The target is a diguanylate cyclase, or one domain of it: MPRDIDALTQLYTAAYIEEDLADEMSRARRFGRDLGLLLLEPIIPDTLRLDMNYPVLKRLAQTCRHCTRQVDDGVRLANQILLVLPETSAEGIETIAGKIANSFEECTFTHSNTGQTFVGRFHDARVVFPNEIEDAHQLVDMLKAQLNQSKNASKG

Our starting minibinder is: HPLERLAERLTALFYREFDRLLPKLPPGDQRALRRLASLLEQFRRGEISEEEAVRRAIETVDGVTEENYDVFVQMYLILMAPVRTIAAIRAQQ

Here is the predicted structure of the unmutated complex.
Amino acid sequence: MPRDIDALTQLYTAAYIEEDLADEMSRARRFGRDLGLLLLEPIIPDTLRLDMNYPVLKRLAQTCRHCTRQVDDGVRLANQILLVLPETSAEGIETIAGKIANSFEECTFTHSNTGQTFVGRFHDARVVFPNEIEDAHQLVDMLKAQLNQSKNASKG
Amino acid sequence: HPLERLAERLTALFYREFDRLLPKLPPGDQRALRRLASLLEQFRRGEISEEEAVRRAIETVDGVTEENYDVFVQMYLILMAPVRTIAAIRAQQ
């Protein structure tokens, strides 16, 4: 069955979570192999965030695609990108996140109305499955909560 | 005159999209859309600054359902067109 594709990012839509992520979780549990999950959210100056949301997210999606394997899946979740990384340990997630961060930092964005510029950066949250969470939506919700905690800590 | 006419047309566009969208939204998102309209009117009356309108509009969009996030990002952009045009007119005076 063909998967839904997000027109902005060319990643999968949130529909991926219900069936495709659940299938990946089942495979990971069945074969005793790690499934890495990496949730990314671009950092954009507050007053520019909605103006720059689409171009920044599109570029982050392109960066993710270039930095990941053919077997890896990307999913767009509003202003976030979820990467689903089969057979990927915590150390593997760290490596991929670092590769994406290094590549995205080479991007400079300009807000046309003000001339303000900023460099490509993101907050991220990471988890390895299998763990205590058995439901795909609950696993994504845990990642979103962890990302929010990371965002709040960086404001301090 | 040309910028004032543009501001009027952009405001009309916002309310055309507002009227089309409102009945399709769940109640919480309907309240969010009405808040965006209220911000536009407060700004048009000079009751709040452009900066304050932007800040409150972003807070409003942050509170909508995930399903309607893109719709509200687009409504924000439609909202900001008349806001920025009016701000430019005011800066020339």

The site on the target includes helical residues T47, R49, L50, D51, N53, Y54 and K144, strand residue R76, and loop residues D6, A78 and N113. The binder faces it with its third and fourth helices and the loop between them. Every structure and outcome here comes from computation, and none from a measurement. Each candidate is compared with the parent sequence, meaning the best design so far.

## Candidate 1

We edit Y to K at position 69, Y to H at 76 and R to K at 84, and predicted binding goes down sharply. In the parent sequence, these fourth-helix residues meet the target's A78 and N79, L50, and D51, respectively. The candidate cannot be placed reliably, and we cannot separate the edits.

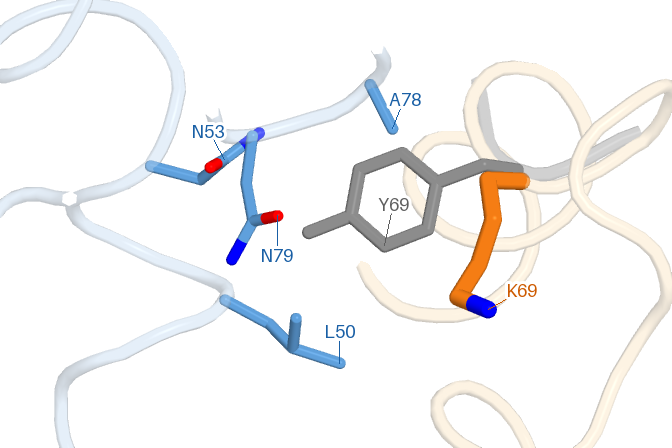
Y to K at position 69, overlaid on the parent pose near target A78 and N79, with the old side chain gray, the new orange and target residues blue. Here and below, any dashes link polar atoms that lie close in one sampled model; the text follows the consensus of the predictions, so the two can differ.

## Candidate 2

With D to N at position 62 and R to K at 84, modelled binding comes out much weaker than for the parent sequence. The original residues form salt bridges with target R49 and D51. Asparagine drops the charge and lysine shortens the reach, but the docking is too uncertain to show which matters.

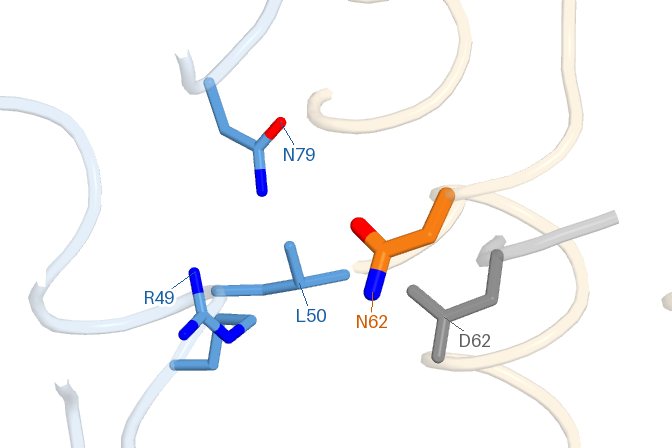
D to N at position 62, with target R49, L50 and N79.

## Candidate 3

As a result of E to N at position 66 and Y to E at 69, predicted affinity decreases. Both original residues lie against target A78, and the binder's E66, in the loop, pairs with target K144. Losing that charge or the ring could hurt, though no dependable pose emerges.

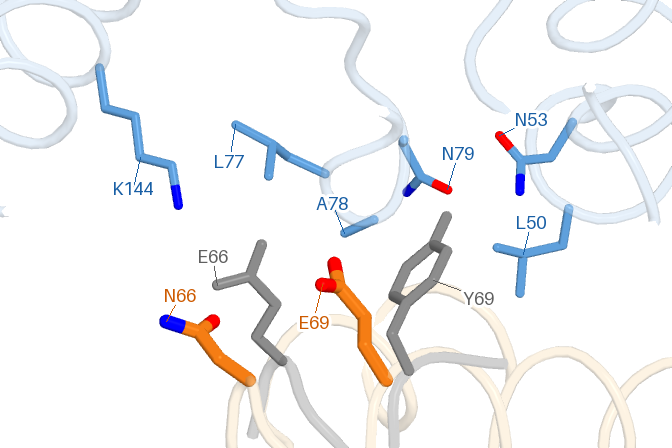
E to N at position 66 and Y to E at 69, with target A78, N79 and K144.

## Candidate 4

If the binder undergoes E to K at position 66, its complex is expected to form less readily. The salt bridge to target K144 becomes an encounter between positive charges, and the binder's D70 loses its hydrogen bond to target Y54. Position 66 seems to want an acid.

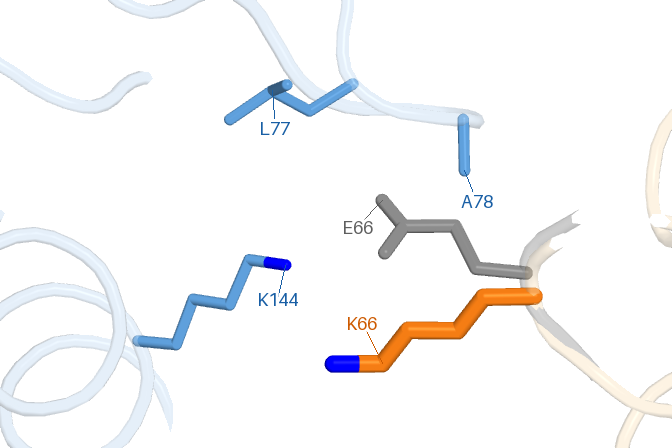
E to K at position 66, with target A78 and K144.

## Candidate 5

Now take D to Q at position 70 and V to Q at 73. Computed binding falls steeply. Both fourth-helix residues originally rest on target Y54, and D70 also hydrogen-bonds to it and pairs with target R76. Glutamine offers neither that charge nor valine's compact, nonpolar surface, which may explain the unsettled pose.

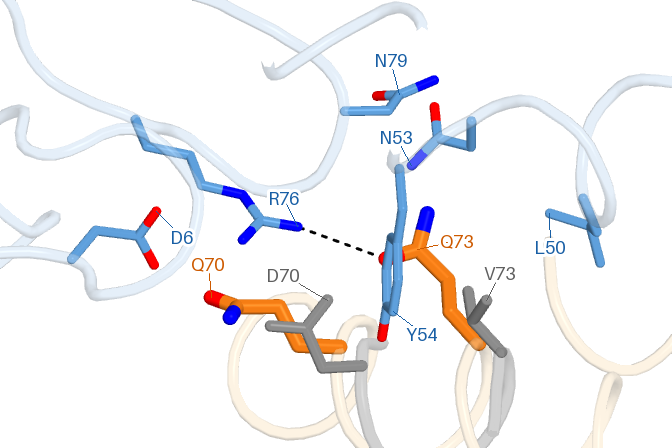
D to Q at position 70 and V to Q at 73, with target Y54 and R76.

## Candidate 6

With D to K at position 62, Q to H at 74 and L to A at 77, predicted binding comes out about equal to that of the parent sequence, which we keep. The bridge to target R49 disappears, as do faint contacts with target L50, D51 and Y54, while binder Y69 gains contact with target N53. That bridge appears dispensable, at least in this combination.

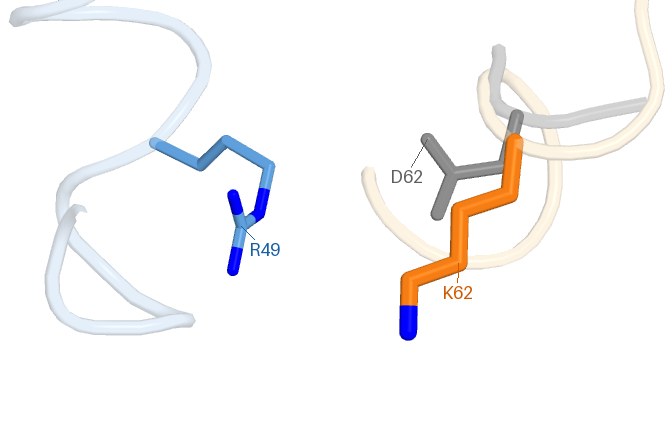
D to K at position 62, with target R49.

## Candidate 7

After D to E at position 62, Y to F at 76 and R to Y at 84, modelled affinity decreases greatly. The first two are conservative edits facing target R49 and L50, while the third removes the charge opposite target D51. That loss is a plausible cause, but the pose is unreliable and the edits come together.

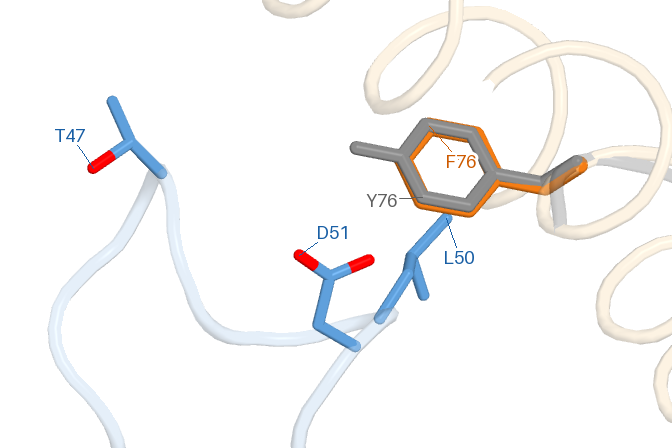
Y to F at position 76, overlaid on the parent pose near target T47, L50 and D51.

## Candidate 8

If the binder undergoes Q to P at position 74, the complex is predicted to form more readily. Glutamine only grazes target Y54, whereas proline sits against it. Binder Y69 also gains target N53, although D70 approaches the like-charged target D6. Proline often disturbs helices, but here its nonpolar ring seems to suit the tyrosine. This becomes the parent sequence.

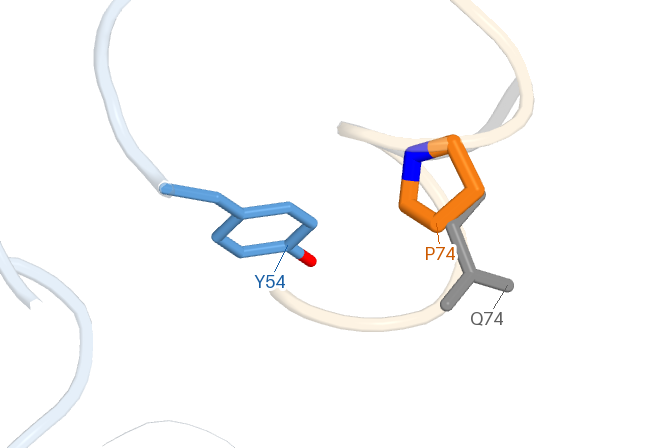
Q to P at position 74, with target Y54.

## Candidate 9

What happens with V to M at position 73 is that predicted binding goes far down. Valine nestles against target Y54, and with methionine the binder finds no trustworthy placement. The space probably favors a short side chain, since staying hydrophobic is not enough.

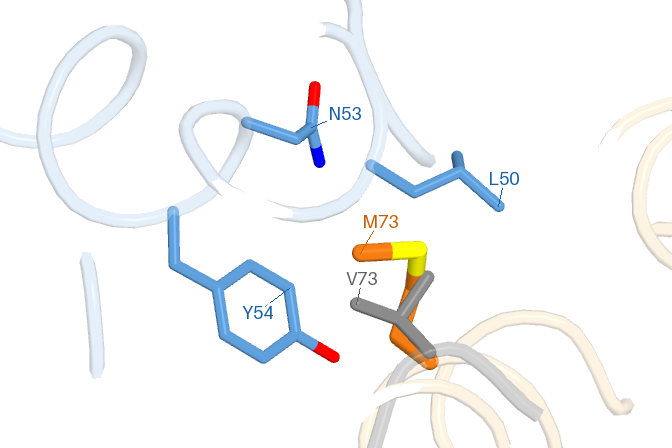
V to M at position 73, with target L50, N53 and Y54.

## Candidate 10

With D to Q at position 70, V to Y at 73 and L to H at 77, computed binding comes out far weaker. The parent residues engage target R76, Y54 and D51, and the new arrangement is uncertain. Crowding at 73 would fit the previous result, though the other edits may contribute.

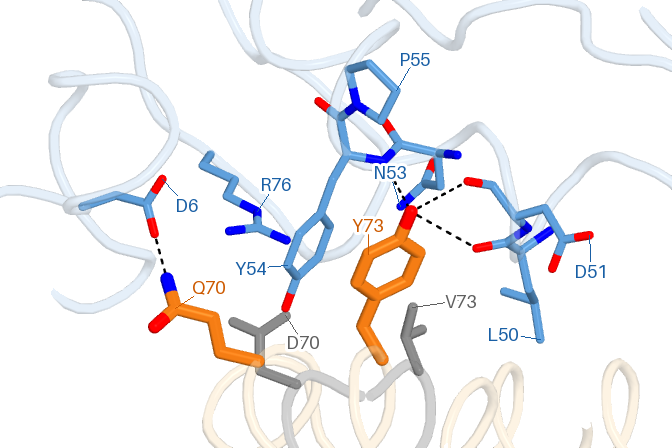
D to Q at position 70 and V to Y at 73, with target Y54 and R76.

## Candidate 11

As a result of Y to M at position 76, predicted affinity drops heavily. Methionine still touches target L50, but the binder's third helix loses contacts: I58 leaves target T47 and L50 for R49, and V61 leaves L50. New contacts from binder E66 and L77 apparently do not compensate. The tyrosine may organize the hydrophobic cluster around L50.

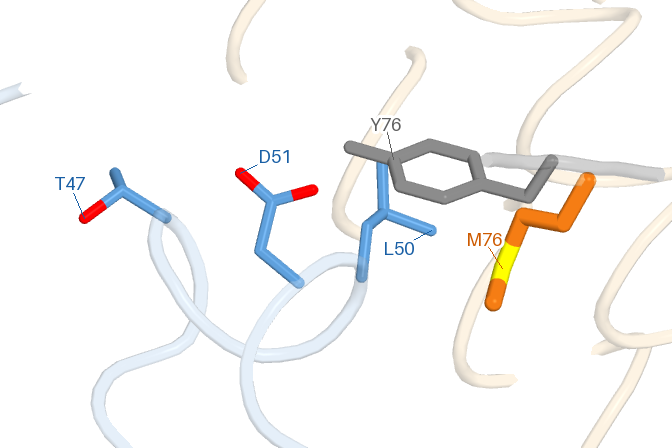
Y to M at position 76, with target T47, L50 and D51.

## Candidate 12

Give the binder V to Q at position 54, and the complex is expected to form about as readily. This third-helix valine brushes target T47, while glutamine hydrogen-bonds to its backbone. Such a bond may merely replace one with water. The parent sequence stays.

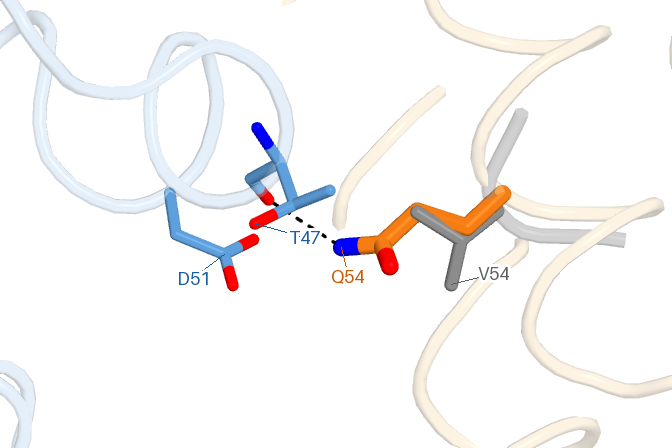
V to Q at position 54, with target T47 and D51.

## Candidate 13

With D to I at position 70, modelled binding goes down a long way. Isoleucine can make neither the hydrogen bond to target Y54 nor the salt bridge to target R76, and the docking becomes doubtful. Those interactions seem to outweigh any repulsion from target D6.

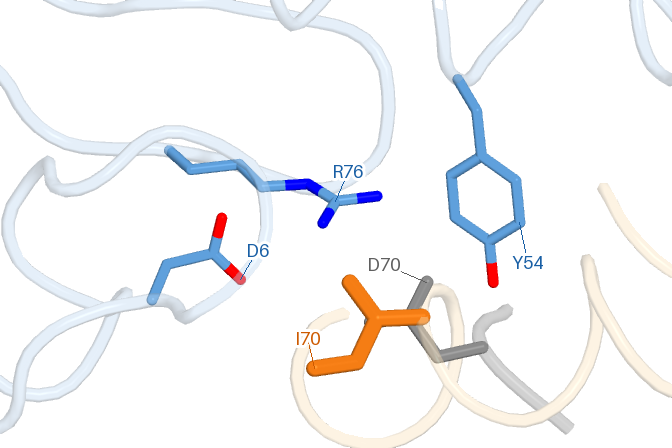
D to I at position 70, with target D6, Y54 and R76.

## Candidate 14

With R to K at position 84 alone, predicted binding comes out much weaker than for the parent sequence. Arginine bridges to target D51 and lies against N113; lysine scarcely reaches either, though binder E66 gains contact with target L77. Arginine's length and broad, charged tip appear to matter, which could also account for candidates 1, 2 and 7.

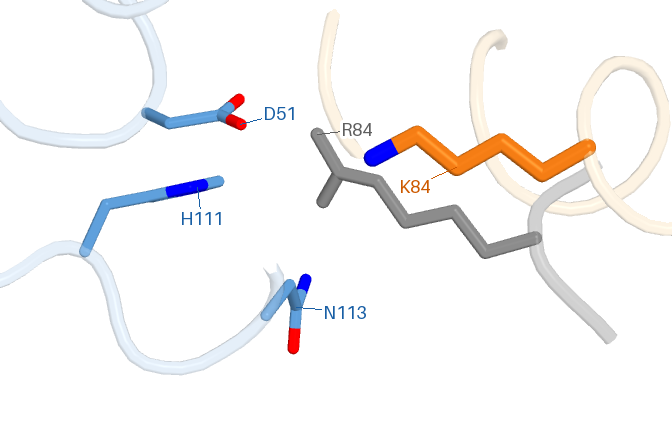
R to K at position 84, with target D51, H111 and N113.

## Candidate 15

Following Y to F at position 69 and F to L at 72, computed affinity decreases sharply. Binder Y69 hydrogen-bonds to target N53 and touches A78 and N79, while F72 has no lasting target contact. We remove a hydroxyl and shrink a possible internal support, and no clear pose tells us which counts.

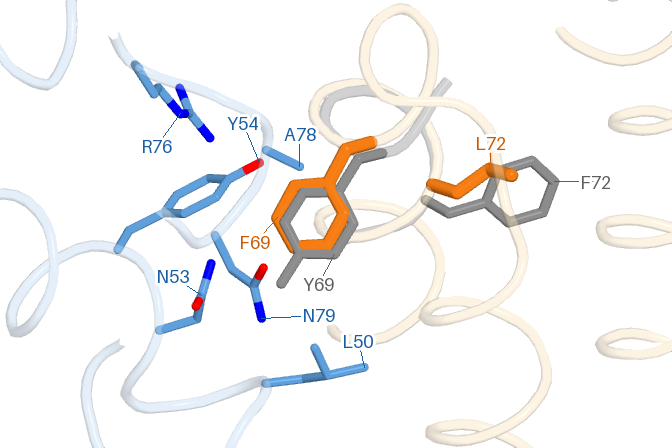
Y to F at position 69 and F to L at 72, with target N53, A78 and N79.

## Candidate 16

If the binder undergoes Y to R at position 15, R to E at 35 and Y to F at 69, the complex is predicted to form far more readily. Phenylalanine stays against target N53, A78 and N79 without the hydrogen bond. Positions 15 and 35, in the first and second helices, make no steady target contact before or after, so contacts do not explain the gain. The result does cast suspicion on the edit at 72 in candidate 15. All three edits enter the parent sequence.

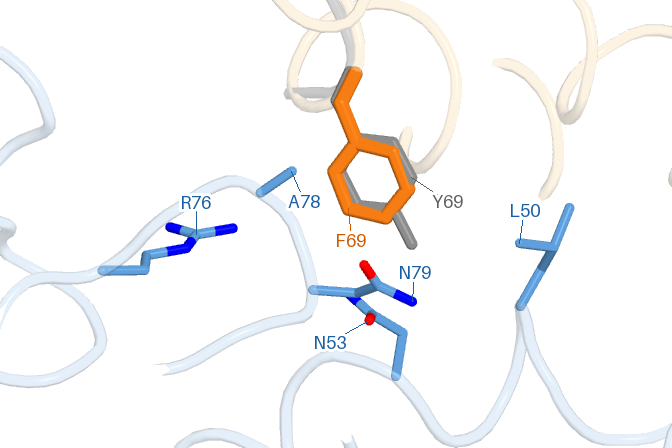
Y to F at position 69, with target N53, A78 and N79.

## Candidate 17

With G to K at position 63 and F to L at 69, predicted binding goes up. Leucine gives up the ring's packing and only skims target Y54 and A78, while binder V73 gains target N53. Position 63 stays free of steady target contact, but replacing glycine may stabilize the third helix. We cannot divide the credit, and both edits are kept.

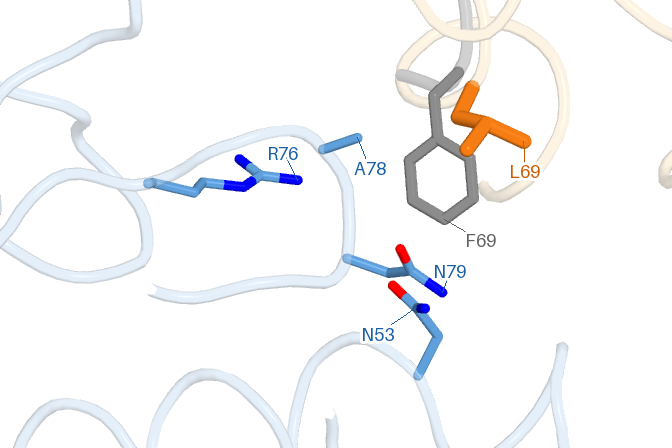
F to L at position 69, with target N53, A78 and N79.

Candidate 17 is the best design overall, predicted to bind far better than the start: HPLERLAERLTALFRREFDRLLPKLPPGDQRALRELASLLEQFRRGEISEEEAVRRAIETVDKVTEENLDVFVPMYLILMAPVRTIAAIRAQQ

It carries Y to R at position 15, R to E at 35, G to K at 63, Y to L at 69 and Q to P at 74.

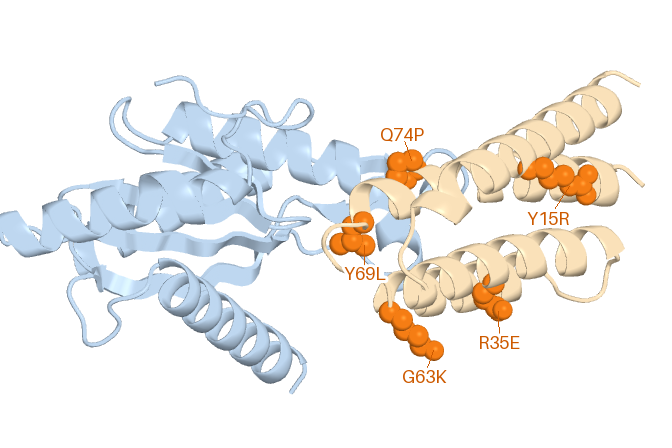
The final complex, with the target pale blue, the binder pale orange and side chains that differ from the start as orange spheres.

So what does this target want? The predictions favor nonpolar packing around two of its residues: the binder's I58, V61 and Y76 around L50, and its compact V73 and P74 against Y54. They favor an acid at binder position 66 for target K144, aspartate at 70 for target Y54 and R76, and arginine at 84 for target D51 and N113. Binder positions 54 and 62 look more forgiving, and 69 can do without its hydroxyl or ring in the combinations kept.

They argue against a positive charge at 66, losing the acid at 70, a longer side chain at 73, methionine at 76 and even lysine at 84. Shrinking the binder's F72 also deserves caution, though that edit is never tested alone.